# Design review: an antibody Fv against a Nocardioides bruguierae DUF2185 domain-containing protein

Target sequence: MDEEHGAETDPRTDPRTGAGLGVSVSRRVHEGERPGYVVRDEPLGPHDSGWQLLVGDETPAELDDPFAIAVLPLAEVARRWPALAAVLRDGPLGGEWVRDAASGRYVPRPGEA

Starting Fv: VH: EVQLEESGGGLVTPGGSLRLSCAASGYTEERYVDSWVRQTPEKRLEWVAFIIQQLGYFSYPDTVKGRFTISRDDAKNTLYLQMSSLQSEDTAMYYCTRKERSPEEYWGRGTTLTVSS VL: QAVVTQESALTTSPGETVTLTCRSSTGALGPREYANWVQEKPDHLFTGLIGADGGRMAGVPVRFSGSLIGGKAALTITGAQTEDEAIYFCALTKNYKQVFGGGTKLTVL

Here is the predicted structure of the unmutated complex.
């Protein structure tokens, strides 16, 4: 078994176990603002889930600042924001979702244009 | 305030391996992102790796994934790029860069890698 | 993958204002995207100029300013000087992954 390839059988990287996987959150989300924009990108290493949570109106400087990024466990994110559960379960790699204020649901963002 | 100095470039035959180093000196922030960026003979700039110091997160483009490994030695304040299975397309000037709190971005003077038979 | 487009060359004169642009093939920049600018002078001297929100790096002359205009990044040099003759690269960054433009060669006559 080759853990260097991020093999799907490795418990440390298997999303189904949730062990050790981190979600990147902006400083504002970490401090308590509700996520309004959710992304799933390629993981940035063996302990990154690839999920990112933003409020949705962060400035470029907020996003470029290494001091403004925090990491939360995937299990805690699911517990803290139950409205994200379906996205976190089913959302494909490369997907983006926006919170609809009226329904409180996270809907796929139409193609980036 | 931060000065970056690359070393370890040279001439390598295809399929070979080489490790680049980047020594950082001067005042160092607690959080930063270190990267390797290369400039090809056609004058195109391409990132080839980054590492987020505090988090240890890293990534590579598909062109080098599986062949290149970025790492740091925090005690020496030194960034490394281990390269293997080198190809002619890897010929370039390699720069290390450090991004701190915006707008601060520092570049080294570069080290040359030539992959040729 | 996004392609970043810059003017290949621009010519200006000392004292004039010139604007360089930086555009993504995917359209307007989204909330996870930002642009920054670096200058290349002869013998491979790269210097950071402008960060994501238009902030100048320490030591960069105030004549350099960065902005976002309708989803494009712009670098403006107000009152260009002969020493501003250089190649200027923009970088569009998304989740720390950089895509550089092809560079704009600025000539100051």

The site on this DUF2185 protein mixed acidic and nonpolar surfaces. The heavy chain (HC) covered the target loops around L44 and D65–F67. The light chain (LC) met the helix carrying P60 and D64 and a strand surface around Y37.

Binder residues carry HC or LC, residues without a prefix belong to the target, and numbering is sequential along each chain. Every structure and outcome here was predicted, with no measured binding data involved. Each round mutated the baseline, meaning the best design up to that point.

## The heavy chain against the L44 and D65 loops

Round 1 combined HC Y32M, L55I and S59R, which made the Fv a far poorer predicted binder than the baseline. HC position 32 still only grazed P66, while HC I55 packed against I69 instead of V71. The long HC R59 approached D41, L44 and Q52 without forming a salt bridge. The pose shifted, and despite some new contacts, HC F50 lost L44 and HC Y57 lost L44 and D48. That disturbance may explain the loss, though no single mutation could be blamed.

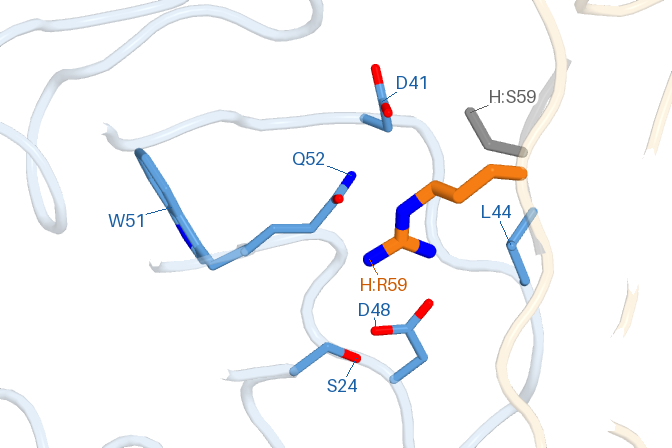
HC S59R near target D41, L44 and Q52, with the old binder laid onto the new pose (old side chain gray, new one orange, target residues blue). Only one of the repeated predictions is pictured each time, with dashes for its possible hydrogen bonds; the description keeps to bonds found in a majority of the models.

For HC E30H, Y57V and R101Y in round 2, the computed result was much weaker binding. No reliable pose emerged. Beforehand, HC E30 had skimmed F67, HC Y57 had covered L44 and D48, and HC R101 had formed a salt bridge with D65. Removing both a broad ring and a charge partner was plausibly costly.

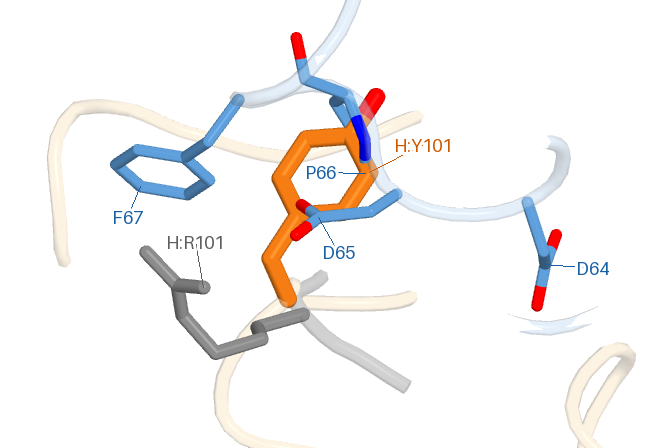
HC R101Y beside target D65 and F67, with the variant laid onto the earlier pose.

With HC R101Y alone, in round 3's successor below, the CDR-H3 question would return; round 3 itself made HC Y57F with LC P31Y and D53N, and binding was expected to be far poorer. The original residues had rested against L44 and D48, Y37, and A61, respectively. The mutations removed a hydroxyl, replaced a rigid proline with a large ring and neutralized a charge. The complex could not be modelled with confidence, leaving the cause open.

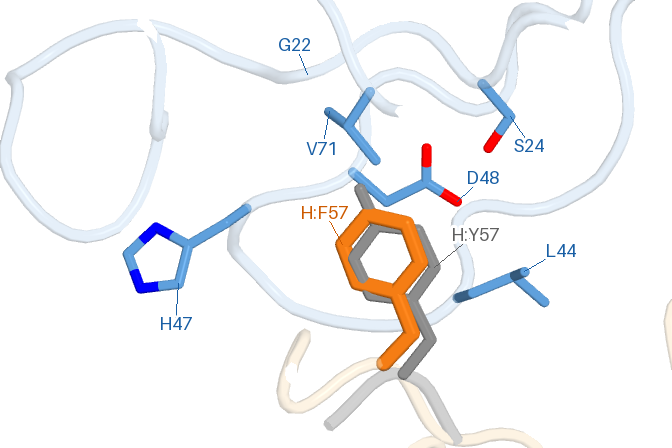
HC Y57F among target S24, L44 and D48.

In round 4, HC R101Y alone made the Fv a poorer predicted binder than the baseline. This CDR-H3 arginine had lain against D65 and F67 and paired with the D65 carboxylate. The tyrosine met A70 in a different pose, suggesting that the positive charge had helped orient the Fv on this acidic loop.

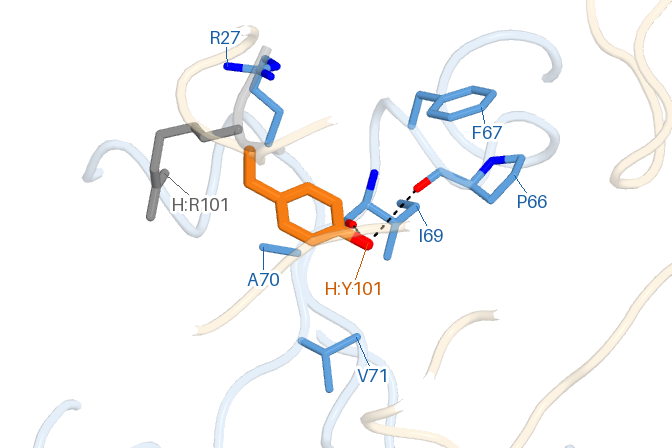
HC R101Y near target F67, I69 and A70, with the old binder laid onto the new pose.

Round 5, HC Y57K, gave much weaker computed binding. No dependable pose was found. Although lysine might seem a natural partner for D48, the CDR-H2 tyrosine had also covered L44, and a flexible, charged side chain was probably a poor substitute for that nonpolar surface.

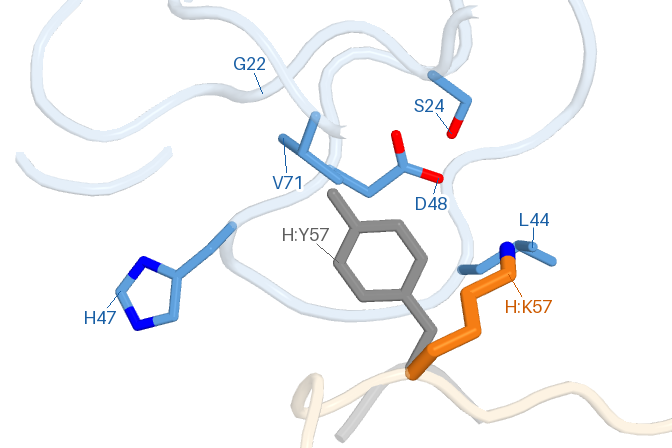
HC Y57K near target L44 and D48, with the variant laid onto the earlier pose.

## The Y37 strand surface and the F67 edge

With HC F58G and LC A28Y and R32Y in round 6, binding was expected to be comparable, and the baseline was retained. HC G58 gave up a backbone hydrogen bond to L44 and packing against G45 and P46. LC Y32 lost the arginine's salt bridges to D41 and E96 but lay against Y37, L54, G56 and R109. LC position 28 had no lasting contact in either form. In the shifted pose, HC Q54 hydrogen-bonded to the P66 backbone and HC Y57 reached G45 and P46, so gains may have offset losses.

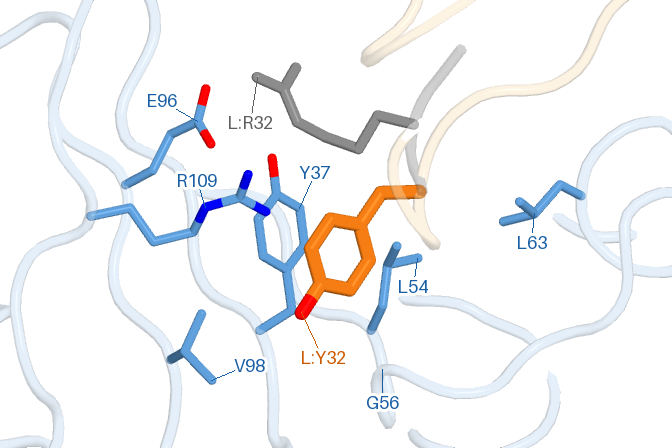
LC R32Y among target Y37, L54, E96 and R109.

Relative to the baseline, HC E29L in round 7 produced a far poorer predicted binder. The CDR-H1 glutamate had only brushed F67, and the variant could not be placed reliably. The contacts did not explain so large a loss.

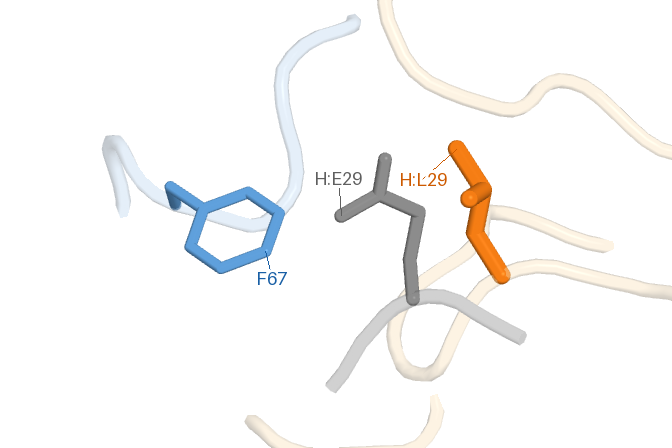
HC E29L beside target F67.

Round 8 combined HC R31Y with LC A28Q and K94L, and computed binding was weaker. HC R31 had hydrogen-bonded to the P66 backbone and leaned on P66 and F67. In a different pose, the tyrosine bonded to the I69 backbone and lay along I69, A70 and V71. LC L94 could not keep the lysine's salt bridge to E96, and LC Q28 made no stable contact. Losing either positive charge could have mattered at this acidic site.

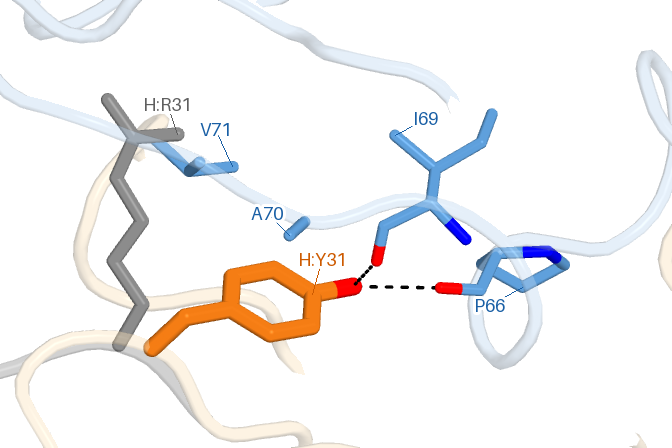
HC R31Y near target P66, I69, A70 and V71, with the old binder laid onto the new pose.

## L44 and the P60–D64 helix

With HC F50Y in round 9, binding was predicted to be far poorer. The CDR-H2 phenylalanine had packed against L44, and adding just a hydroxyl left no trustworthy pose. There may have been no room or hydrogen-bond partner for a polar group at the ring's tip.

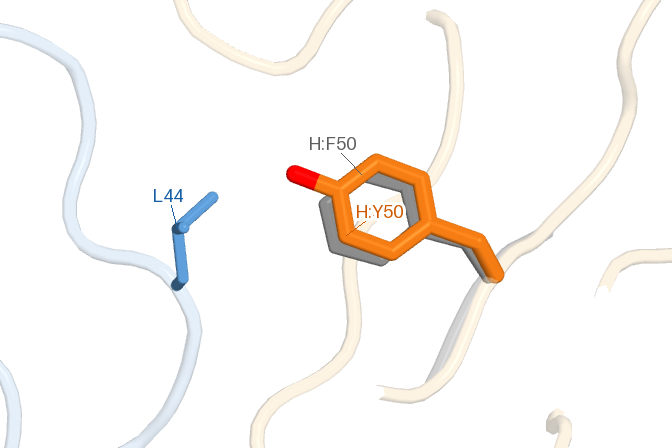
HC F50Y beside target L44, with the variant laid onto the earlier pose.

In round 10, HC E30Q with LC Y34F and D53L made the Fv a much poorer modelled binder than the baseline. Its placement was uncertain. LC Y34 had packed against P60 and D64 and hydrogen-bonded to D64, a bond phenylalanine's side chain cannot make. That was a plausible cause, but it could not be separated from the changes at LC D53, against A61, and HC E30, near F67.

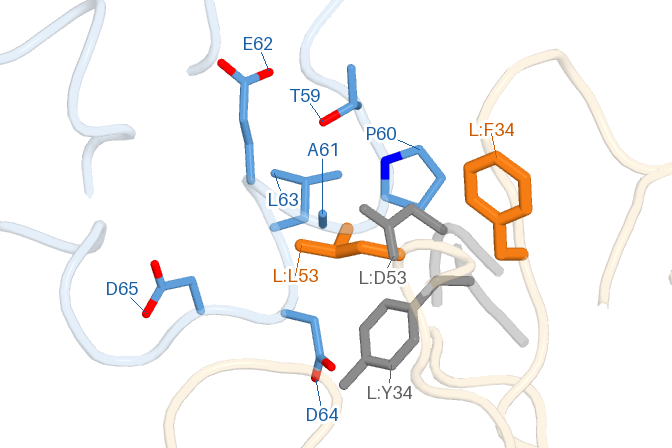
LC Y34F and D53L near target P60, A61 and D64, with the variant laid onto the earlier pose.

## CDR-L1 at Y37, CDR-H2 at L44 and P66

Round 11, LC P31I, gave tighter computed binding and became the baseline. Proline had touched Y37, whereas isoleucine reached both Y37 and G56, probably because its branched side chain covered more of this surface. Elsewhere, LC N95 gained a hydrogen bond to Q52 and LC Y96 lost contact with I69.

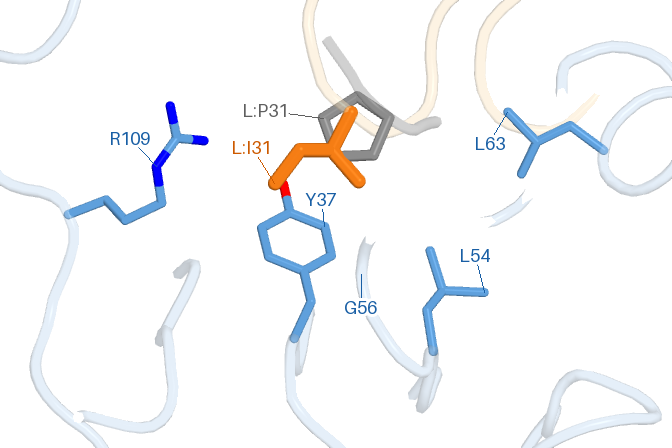
LC P31I near target Y37, L54 and G56.

With HC Y57L in round 12, binding was expected to be comparable, so the mutation was not kept. Leucine preserved the packing against L44 and D48 but lost the hydrogen bond that tyrosine made to S24 in this baseline. New contacts appeared too, including a backbone hydrogen bond between HC F58 and G45. Set beside the lysine result, this suggested that nonpolar bulk mattered more here than a ring or hydroxyl.

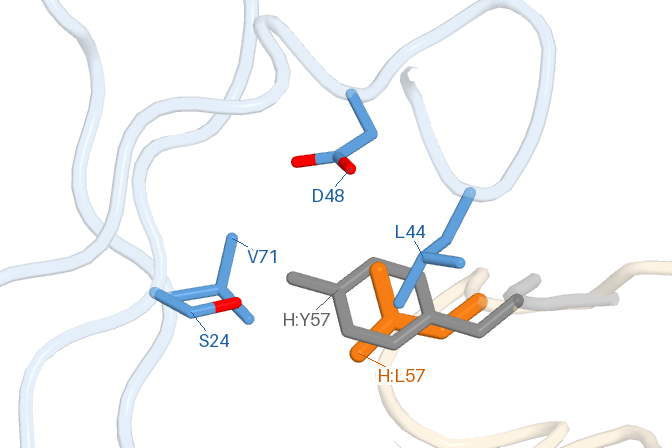
HC Y57L among target S24, L44 and D48.

In round 13, HC E30D, I52F and E100K made the Fv a better predicted binder than the baseline, and all were carried forward. HC F52 reached P66, where isoleucine had made no lasting contact; aromatic rings often stack well against proline. The shorter HC D30 only grazed F67, which the glutamate had packed against in the preceding baseline. HC K100 remained at the fringe of D64 and P66, but the charge reversal may have eased repulsion from the acidic surface. The individual contributions were not resolved.

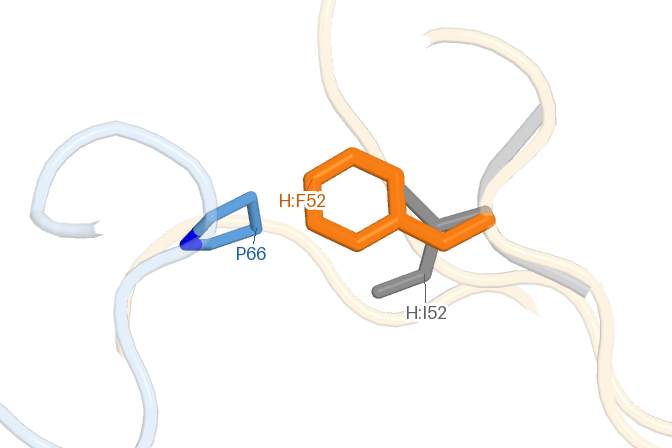
HC I52F beside target P66.

## The CDR3 loops at Q52 and D65

For LC N95V in round 14, computed binding was essentially unaltered, and the baseline stood. The asparagine had hydrogen-bonded to D41 and Q52, while valine only skimmed those residues and L44. These bonds apparently contributed little net benefit, perhaps because water could satisfy the same groups.

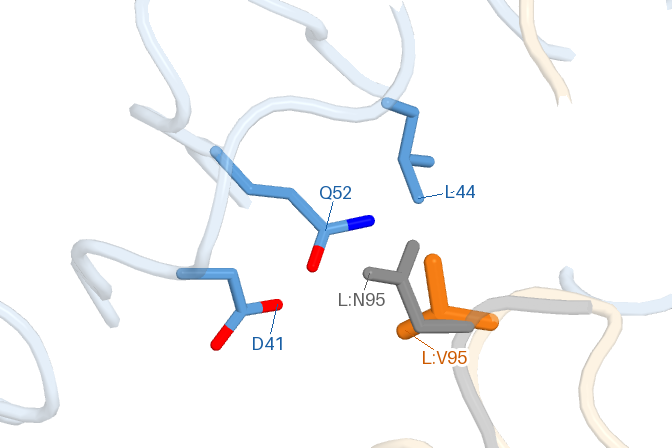
LC N95V near target D41, L44 and Q52.

With HC K100R and LC D53S and Y96R in round 15, binding was expected to be far poorer. HC R100 still brushed P66 but no longer D64, and LC S53 loosened the contact with A61. LC R96 kept the tyrosine's contact with L44 and added a hydrogen bond to S24, while LC R32 gained a salt bridge to E96. Placing a charge against nonpolar L44 may have been costly, but the contacts did not clearly account for the size of the loss.

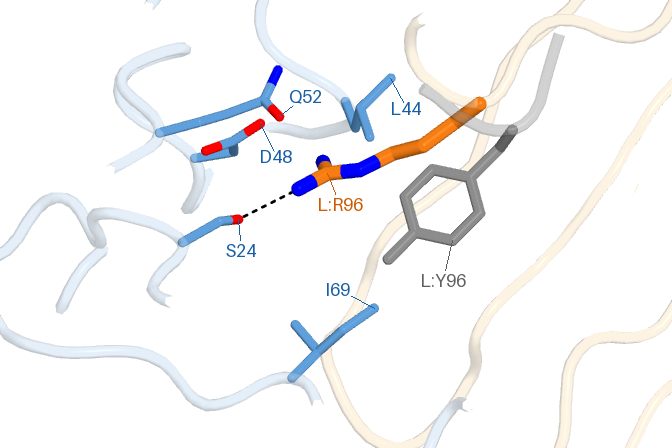
LC Y96R among target S24, L44 and D48.

In round 16, HC R101K left the Fv a roughly equivalent predicted binder and was not adopted. Lysine stayed against D65 but lost the salt bridge and the F67 contact. It also avoided arginine's close approach to the like-charged R27, which may have compensated. Together with the earlier tyrosine result, this suggested that a positive charge near D65 mattered more than its exact geometry.

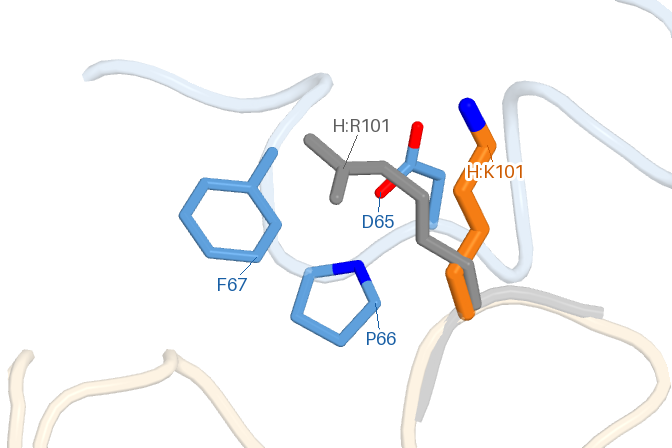
HC R101K beside target D65, P66 and F67.

## CDR-H2 between P66 and L44

Round 17 combined HC F52I, Y57L and K100E, and computed binding was weaker. HC I52 lost P66, HC E100 restored a negative charge near the acidic stretch, and HC L57 still covered L44 and D48. Elsewhere, LC Y96 lost L44 and LC N95 lost its bond to D41. Since HC Y57L alone had been neutral, the result pointed to HC F52, HC K100 or both as the source of the round 13 gain.

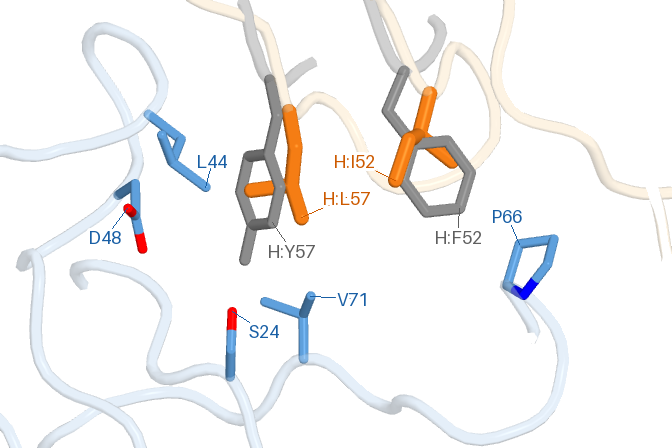
HC Y57L and F52I near target L44, D48 and P66.

With HC E29M, Y57L and S59F in round 18, binding was predicted to be far poorer. No convincing pose remained. In the baseline, HC E29 had packed against F67, HC Y57 had covered L44 and D48, and HC S59 had just reached L44. With leucine previously tolerated at HC position 57, suspicion fell on the other mutations, which echoed the nonpolar replacement in round 7 and the bulky one in round 1.

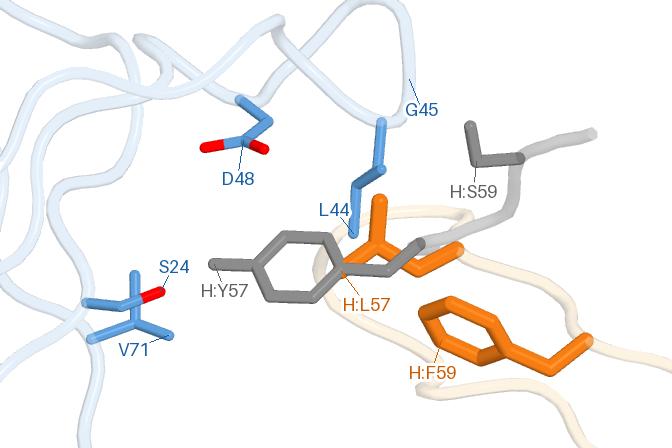
HC Y57L and S59F near target L44, G45 and D48, with the variant laid onto the earlier pose.

## The whole interface

The best design came from round 13 and carried LC P31I with HC E30D, I52F and E100K. It was predicted to bind far better than the starting Fv, with a confidently modelled interface.

Final Fv: VH: EVQLEESGGGLVTPGGSLRLSCAASGYTEDRYVDSWVRQTPEKRLEWVAFIFQQLGYFSYPDTVKGRFTISRDDAKNTLYLQMSSLQSEDTAMYYCTRKKRSPEEYWGRGTTLTVSS VL: QAVVTQESALTTSPGETVTLTCRSSTGALGIREYANWVQEKPDHLFTGLIGADGGRMAGVPVRFSGSLIGGKAALTITGAQTEDEAIYFCALTKNYKQVFGGGTKLTVL

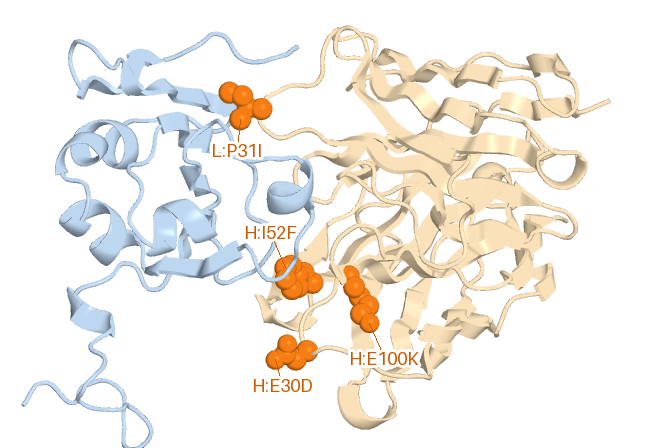
The final complex, with the target pale blue, the binder pale orange and side chains that differ from the start as orange spheres.

The predictions favored nonpolar cover for the target's exposed hydrophobic residues: phenylalanine at HC 50 and tyrosine or leucine at HC 57 over L44, isoleucine at LC 31 against Y37 and G56, and probably an aromatic ring at HC 52 against P66. Around D64 and D65, they favored positive charge, with lysine at HC 99, arginine or lysine at HC 101, and possibly lysine at HC 100. The best model also retained HC R31 at the P66 backbone, LC Y34 at D64 and LC Y96 at L44, although none was tested alone. LC N95 tolerated valine, and LC R32 and HC F58 were replaceable in one combination.

The clearest changes to avoid, by prediction, were tyrosine at HC 50 or HC 101, lysine at HC 57 and leucine at HC 29. Enlarging HC S59 or replacing LC D53 also accompanied large predicted losses, though only alongside other mutations.